The target, a cupin domain-containing protein from Oscillospiraceae: MTLMCIPVGGDIGVEIHPDTDQCIRVEAGRAIVRMGACKDKLEHCHQLAAGDTVFVPCGTWHNICNVGSSPLKLSSIYVPPHHPRGTIHRTKAEAERAEH

The starting binder, a nanobody (VHH): QVQLVESGGGLVQPGGSLRLSCAASGSNYIAFYSGWYRQAPGKQRELVAHITFLGETAYADSVKGRFTISRDNAKNTVYLQMNSLKPEDTAVYYCNERGLPPPRSSGSSGGVRDSWGQGTQVTVSS

Backbone model:
Amino acid sequence: MTLMCIPVGGDIGVEIHPDTDQCIRVEAGRAIVRMGACKDKLEHCHQLAAGDTVFVPCGTWHNICNVGSSPLKLSSIYVPPHHPRGTIHRTKAEAERAEH
Amino acid sequence: QVQLVESGGGLVQPGGSLRLSCAASGSNYIAFYSGWYRQAPGKQRELVAHITFLGETAYADSVKGRFTISRDNAKNTVYLQMNSLKPEDTAVYYCNERGLPPPRSSGSSGGVRDSWGQGTQVTVSS
Repeated sequence: MTLMCIPVGGDIGVEIHPDTDQCIRVEAGRAIVRMGACKDKLEHCHQLAAGDTVFVPCGTWHNICNVGSSPLKLSSIYVPPHHPRGTIHRTKAEAERAEH
Repeated sequence: QVQLVESGGGLVQPGGSLRLSCAASGSNYIAFYSGWYRQAPGKQRELVAHITFLGETAYADSVKGRFTISRDNAKNTVYLQMNSLKPEDTAVYYCNERGLPPPRSSGSSGGVRDSWGQGTQVTVSS
């Protein structure tokens, strides 16, 4: 689980997670989430308030912008779509073990 | 793609008033944050006031009760009404907007675009 705090007028930046799904919950504040299949075509746009959750499938380009007047606090959980086998990820082994 | 043009600055006596305008031109921009900043010579740029997508406002402590930020959506213009001006308000005032390009803009991503005006001088002096 990852916690983030996004300042007023800020965003997380456009990103993609090719090997994991992501569940994002708004803990405090107001957000706009953009999602799409192409980096330059984030066609889906949703407003989120505290308590709302969005699911971001693996391979989906996305961004989250703070549209409120207070810090935007997010929590996220990464969920692998398949069991990883034969792959050693030294920097992420602890997170994967927590899901096993 | 978005040009911001400030106007309304000038020389004014202490206790006077000015109204700054920040006109946005260009298409294909959804601003979710608009702010006024100021910078006096030899000092860091500081936030004066902002207004969000939902119309919520915030002010620096030094200007609360004297300055008011507002937006006219029909004119794509953000205003800063400055009353009871003091010599310490002397600075170059900049407007800032943060927004998203339309989803289908060529070469654009869903990243936030940060636009600044060139600044307008406000001088408060007797």

The site on the target comprised strand residues Arg30, Ile32, Arg34, Cys45, Gln47, Asn63, Cys65 and Asn66, and loop residues Val8 to Asp11, Val14, Cys38 to Glu43 and Val67 to Ser69. Numbering runs sequentially along each chain, without an antibody scheme. Binding was never measured, and all structures and outcomes here are computed predictions. Each candidate was made from, and compared with, the working design, meaning the best one up to that point.

With G99S+L100F installed, the nanobody was predicted to be a far superior binder. The starting design had no reliable placement on the target, whereas Phe100 in CDR3 now rested against the target's Ile32, Arg34 and Cys65. Ser99 made no lasting contact. The broad aromatic ring probably suited this largely nonpolar strand surface, although an effect of Ser99 on loop shape could not be excluded. The candidate became the working design.

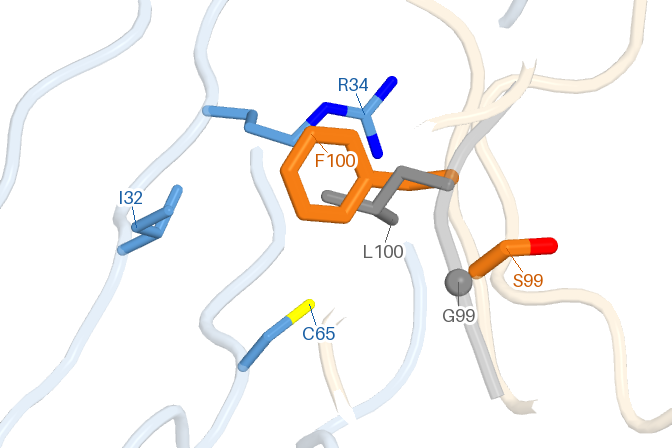
L100F and G99S near target Ile32, Arg34 and Cys65, with old side chains in gray, new ones in orange and target residues in blue. The close-ups each come from a single predicted structure, whose polar contacts are dashed; the text goes by what most predictions agree on, which may be fewer bonds.

Given Y33T+P103R+S108R, the model expected greatly diminished binding. In the working design, Tyr33 of CDR1 lay on target Val8 and Gly9, while in CDR3 Pro103 lay on target Glu43 and Cys45 and Ser108 grazed Asp40. The candidate could not be placed with confidence and was dropped. Losing the aromatic ring or the rigid proline may have been responsible, but neither change was tested alone.

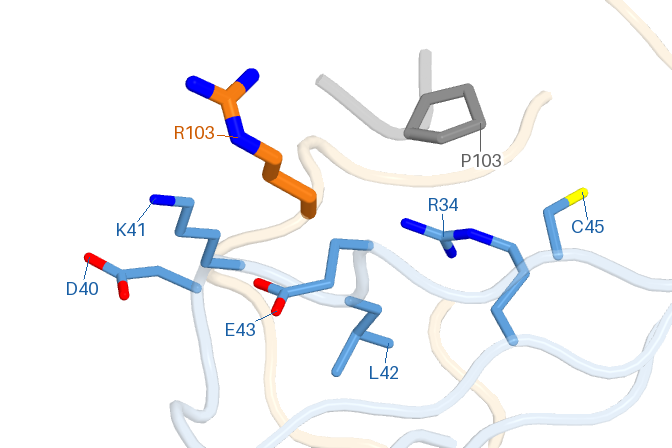
P103R laid onto the earlier pose, beside target Arg34, Asp40 to Glu43 and Cys45.

In the F32Y+L54N+V112P variant, predicted recognition of the target was far poorer than in the working design, which was retained. Binder Phe32 (CDR1) had contacted target Gly9, Cys65 and Val67, Leu54 (CDR2) had met Arg30 and Val67, and Val112 (CDR3) had met Asp11. No dependable pose remained. Added polarity at two nonpolar contacts, or a proline constraining CDR3, could have accounted for this.

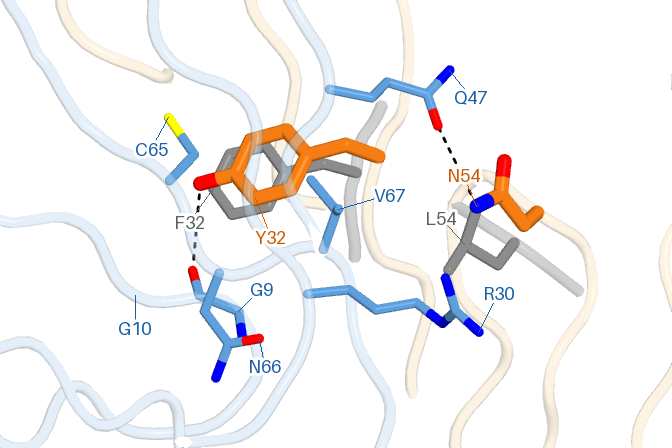
F32Y and L54N with target residues including Gly9, Arg30, Cys65 and Val67.

With S106R+G110S, the binder was expected to bind more tightly. Like the glycine before it, Ser110 in CDR3 hydrogen-bonded to target Arg34 and the backbone of Lys39, and it added packing against Asp40 and Leu42. Binder Ser106 had brushed target Asp40 and Lys41, while Arg106 found no consistent partner. The contacts thus pointed to position 110 without isolating it. Both mutations were carried forward.

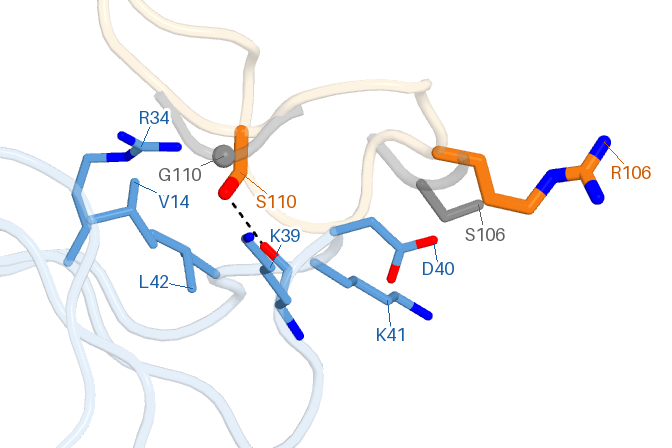
G110S and S106R with target Val14, Arg34 and Lys39 to Leu42.

Evaluating Y33K+F53I+G107Y in the model suggested much poorer binding. Binder Lys33 kept target Gly9 but lost Val8, Ile53 in CDR2 kept Val67 but lost Ile32, and Tyr107 only skimmed Asp40, as the glycine had. Among other shifts, binder Arg98 stopped packing against target Gly9, and binder Glu56 gained a salt bridge to target Arg30. Thinner cover of the Val8 and Gly9 loop was a plausible cause, and the candidate was set aside.

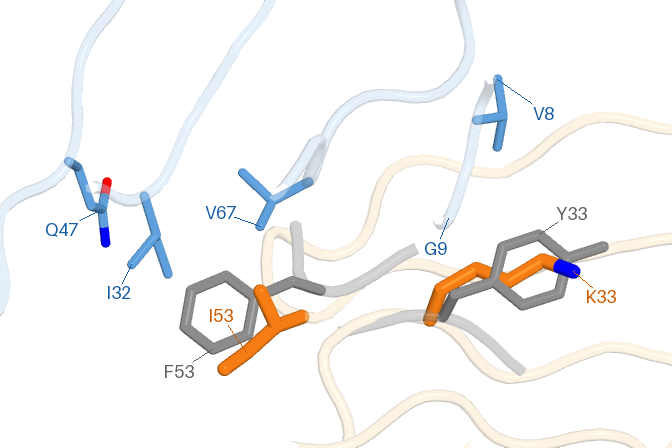
F53I and Y33K with target Val8, Gly9, Ile32, Gln47 and Val67.

Once E56Y+R98L was installed, the nanobody was modelled as a far inferior binder, with no convincing pose. Glu56 in CDR2 had hydrogen-bonded to the backbone of target Ser69, and Arg98 in CDR3 to that of target Gly9. A leucine side chain cannot make such a bond and tyrosine has a very different reach from glutamate, so one or both polar anchors were probably needed. Neither mutation was kept.

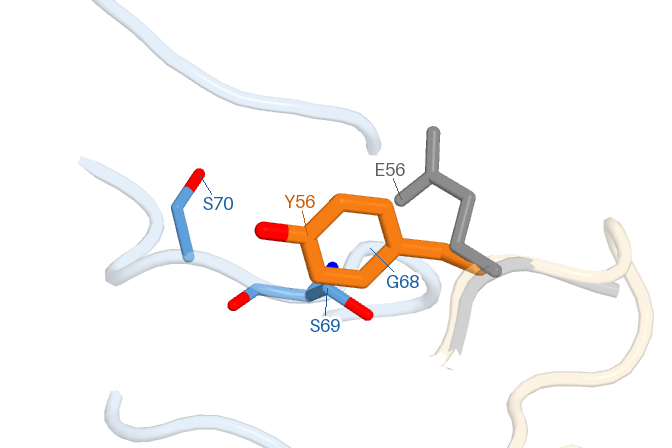
E56Y superimposed on the earlier pose, next to target Gly68, Ser69 and Ser70.

Given P101Q+R104W+G111M, the model anticipated sharply diminished binding, and the working design stood. Before and after, binder positions 101 and 111 made only glancing contact with target Arg34 and Val14, respectively, and position 104 had no regular partner. Binder Thr52 even gained packing against target Val67. The contacts did not explain the loss, though replacing a proline and a glycine might have altered the conformations open to CDR3.

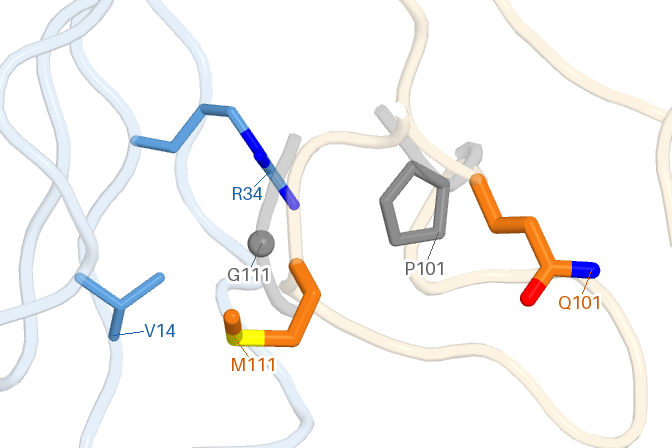
P101Q and G111M with target Val14 and Arg34.

In the N28L+Y33F+R104D variant, computed recognition fell far below that of the working design. The pose became uncertain and the candidate was discarded. Of the three binder residues, only Tyr33 had steadily engaged the target, at Val8 and Gly9. Phenylalanine preserves that ring, however, so an indirect effect of the other mutations on CDR1 or CDR3 was also possible.

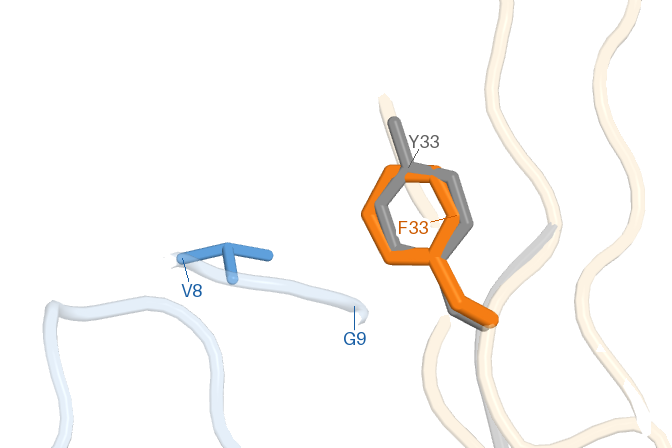
Y33F beside target Val8 and Gly9.

With E56L+P101M, the binder was expected to bind much less tightly. The model no longer settled on a placement, and the mutations were not kept. Leucine at binder position 56 had no side-chain group to hydrogen-bond with target Ser69, and methionine removed the backbone restraint of Pro101, which had lightly touched target Arg34. Each position had now figured in two large losses, though never alone.

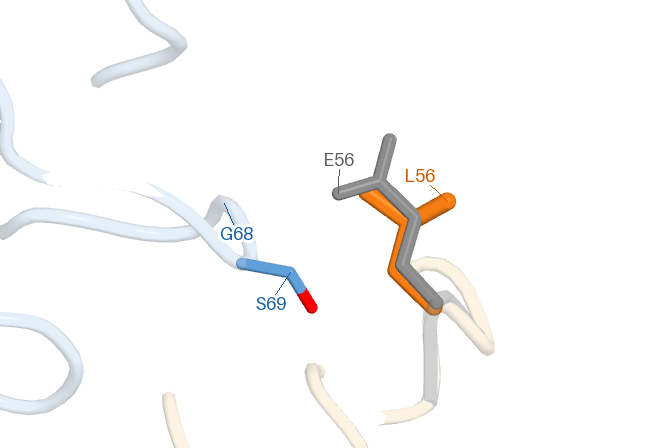
E56L overlaid on the earlier pose, with target Gly68 and Ser69.

Modelling T52H+F100Y suggested far poorer binding to the target, and no reliable pose emerged. Thr52 in CDR2 had hydrogen-bonded to the backbone of target Val67 and sat against Gly68 and Ser69, where histidine may have been too bulky. Tyrosine at binder position 100 added a hydroxyl that might have been hard to accommodate among target Ile32, Arg34 and Cys65. The working design was unchanged.

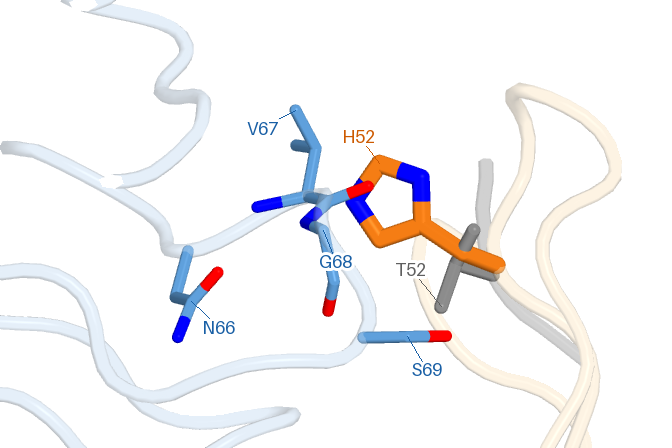
T52H laid onto the earlier pose, alongside target Asn66 to Ser69.

With Y33F+S105V+G107V in place, the nanobody was predicted to be a superior binder, and it became the working design. Phe33 still covered target Val8 and Gly9, so the hydroxyl appeared dispensable, and the earlier loss involving Y33F more likely arose from its companion mutations. Val105 remained marginal, but Val107 formed a backbone-to-backbone hydrogen bond with target Asp40, and binder Arg106 gained packing and a salt bridge there. Binder Pro101 also settled against target Arg34. These gains may have outweighed the loss of the bond from binder Thr52 to target Val67 and of Ser110's packing against Asp40.

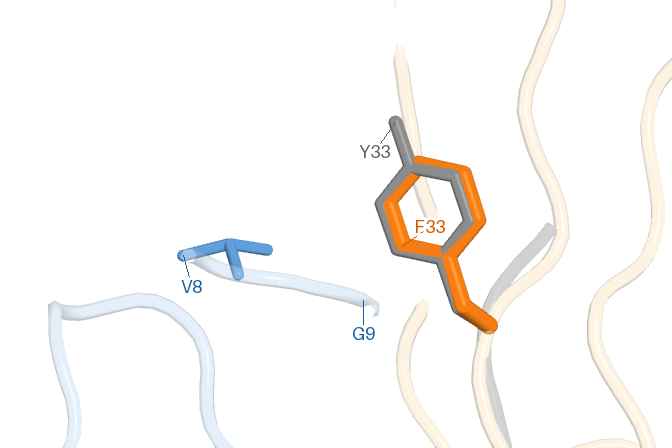
Y33F beside target Val8 and Gly9.

Given S108R+S109D+R113E, the model expected improved binding, and all three mutations were adopted. None of these CDR3 positions held a stable contact with the target before or after. The only gain was renewed packing of binder Phe100 against target Cys65, so the benefit may have been indirect, through loop shape or charge. S108R, earlier part of a large loss, was evidently acceptable in this setting.

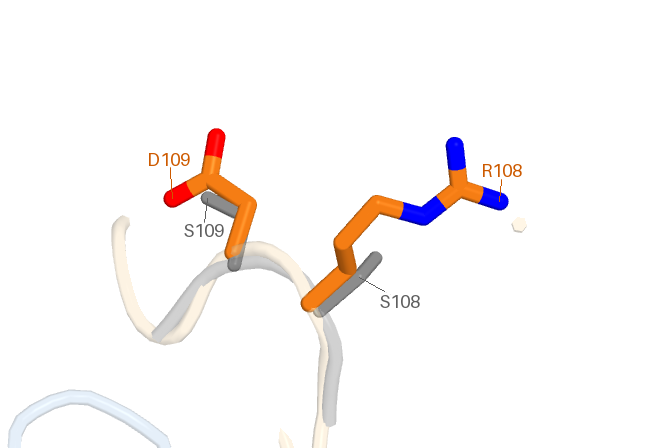
S108R and S109D, with no target residue near enough to be drawn.

In the N28D+F53I+A58G variant, predicted recognition was about equal to that of the working design, which stayed. Binder Asp28 made no persistent contact, Gly58 just reached target Ser69, and Ile53 again gave up target Ile32. The rest of CDR2 may have compensated: Thr52 traded packing against target Ser69 for a hydrogen bond to the Val67 backbone, Leu54 met Val67, and Glu56 formed a salt bridge with target Arg30.

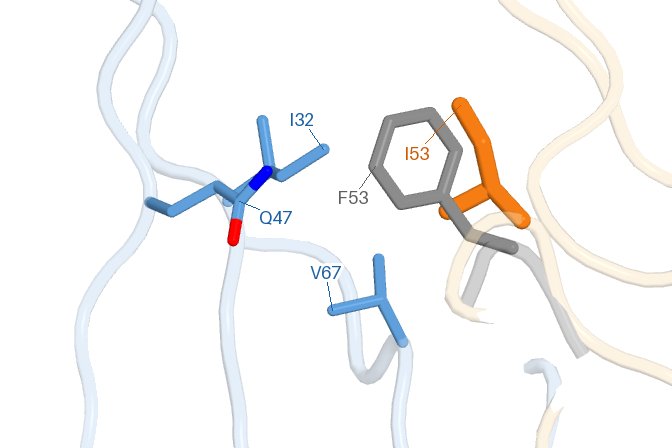
F53I with target Ile32, Gln47 and Val67.

With A31S+F53I+A58G, the binder was expected to bind about as tightly as before, and the candidate was not adopted. Binder positions 31 and 58 had no steady partners, Ile53 held target Val67 alone, and the CDR2 contacts shifted just as in the preceding candidate. Isoleucine therefore seemed tolerable at 53, which made Y33K or G107Y the likelier source of the earlier loss with F53I.

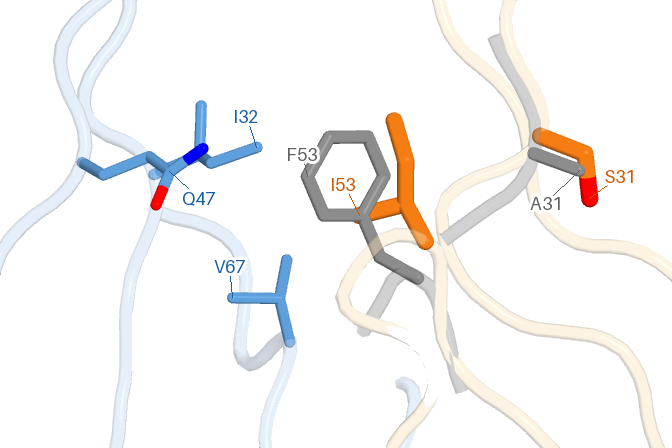
F53I and A31S with target Ile32, Gln47 and Val67.

The prediction for F32L+F33L+T52I suggested much poorer binding, with no trustworthy placement. Binder Phe32 had spanned target Gly9, Cys65, Asn66 and Val67, Phe33 had covered Val8 and Gly9, and Thr52 had adjoined Gly68 and Ser69. All the replacements were hydrophobic, so nonpolar character alone appeared insufficient; the flat rings, the small polar threonine, or both probably mattered. The candidate was dropped.

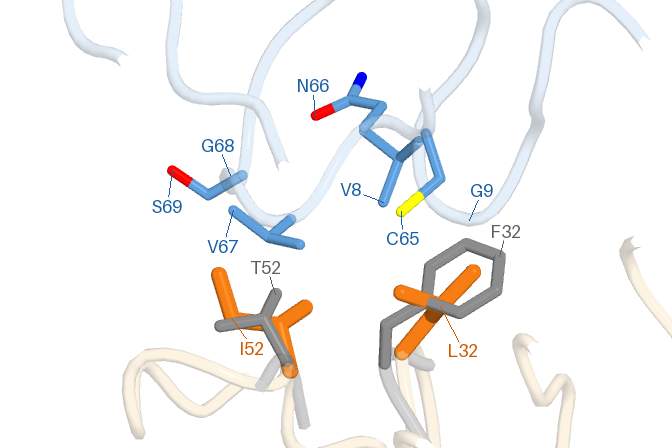
F32L and T52I with target Val8, Gly9 and Cys65 to Ser69.

With V105S+S110G installed, restoring two starting residues, the nanobody was computed to be a far inferior binder. Gly110 kept its backbone hydrogen bond to target Arg34 but lost the bond to Lys39 and the packing against Leu42. Ser105 lost the valine's faint contacts, and binder Arg106 no longer packed against target Asp40. This agreed with a role for Ser110 in holding that target loop, although V105S may have contributed. The working design kept Val105 and Ser110.

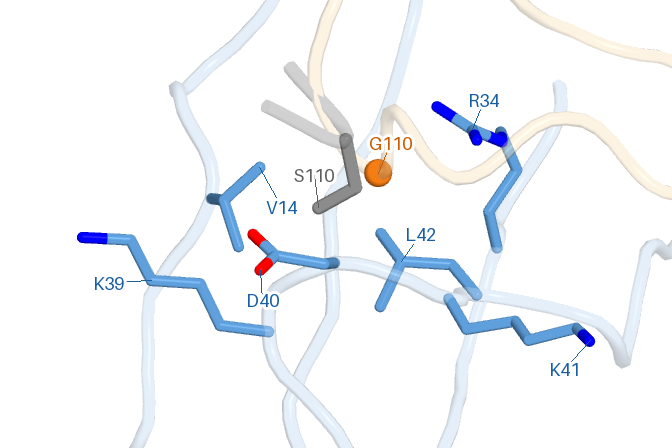
S110G with target Val14, Arg34 and Lys39 to Leu42.

Given F32Q+V112H, the model expected severely diminished binding and could not position the nanobody reliably. Glutamine put a flexible, polar side chain where binder Phe32 had bridged target Gly9 and Cys65 to Val67. Histidine put a larger, polar ring where binder Val112 had leaned on target Asp11. Either could have disrupted the fit, and neither was kept.

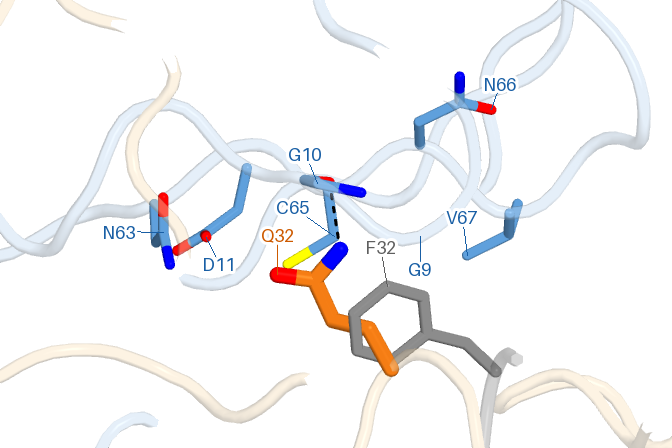
F32Q with target Gly9 to Asp11, Asn63 and Cys65 to Val67.

In the F100D+R106S variant, modelled recognition was far poorer than in the working design, and no clear pose survived. Aspartate replaced the ring of binder Phe100 with a charge that was probably costly to bury against target Ile32 and Cys65, even with Arg34 nearby. Serine at binder position 106 could not sustain the salt bridge to target Asp40. The two effects were not separated, and the candidate was rejected.

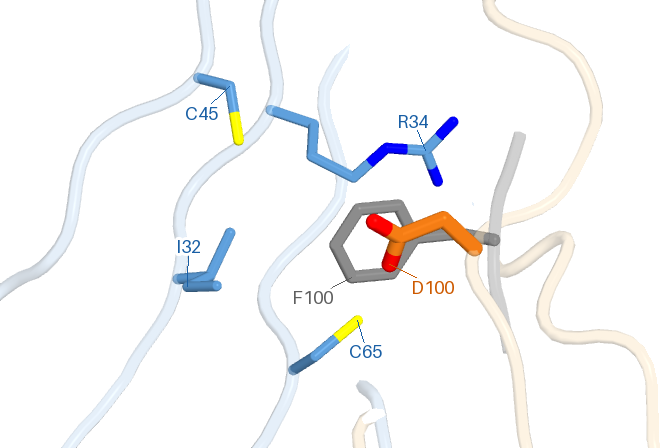
F100D superimposed on the earlier pose, with target Ile32, Arg34, Cys45 and Cys65.

The best design overall carried Y33F+G99S+L100F+S105V+S106R+G107V+S108R+S109D+G110S+R113E. It had a confidently modelled interface and was predicted to bind far better than the start.

Its sequence: QVQLVESGGGLVQPGGSLRLSCAASGSNYIAFFSGWYRQAPGKQRELVAHITFLGETAYADSVKGRFTISRDNAKNTVYLQMNSLKPEDTAVYYCNERSFPPPRVRVRDSGVEDSWGQGTQVTVSS

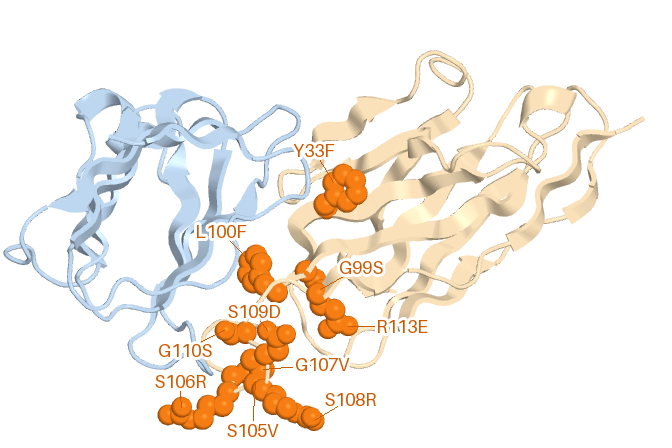
The whole final complex, with the target in pale blue, the binder in pale orange and side chains that differ from the start as orange spheres.

Taken together, the predictions favored a binder with an aromatic core: Phe100 on target Ile32, Arg34 and Cys65, Phe32 between target Gly9 and Cys65 to Val67, and phenylalanine or tyrosine at 33 over target Val8 and Gly9. Around this core they favored Arg98 and Glu56 as hydrogen-bond partners for target Gly9 and Ser69, a small threonine at 52, and nonpolar Leu54 and Val112 against target Arg30 and Asp11. Binder position 53 accepted phenylalanine or isoleucine on target Val67. Along the target's Lys39 to Glu43 loop, the preferred CDR3 offered Pro103 for packing, Arg106 for a salt bridge, the backbone of Val107 for a hydrogen bond, and Ser110 for both hydrogen bonding and packing.

Because mutations always came in groups, these preferences remained inferences. The predictions argued against candidates that removed the rings at binder positions 32, 33 or 100, added a hydroxyl at 32 or 100, enlarged Thr52, or made Glu56 or Arg98 hydrophobic. They also disfavored those that replaced Pro101, Pro103 or Gly111, which may have shaped CDR3 to fit this site.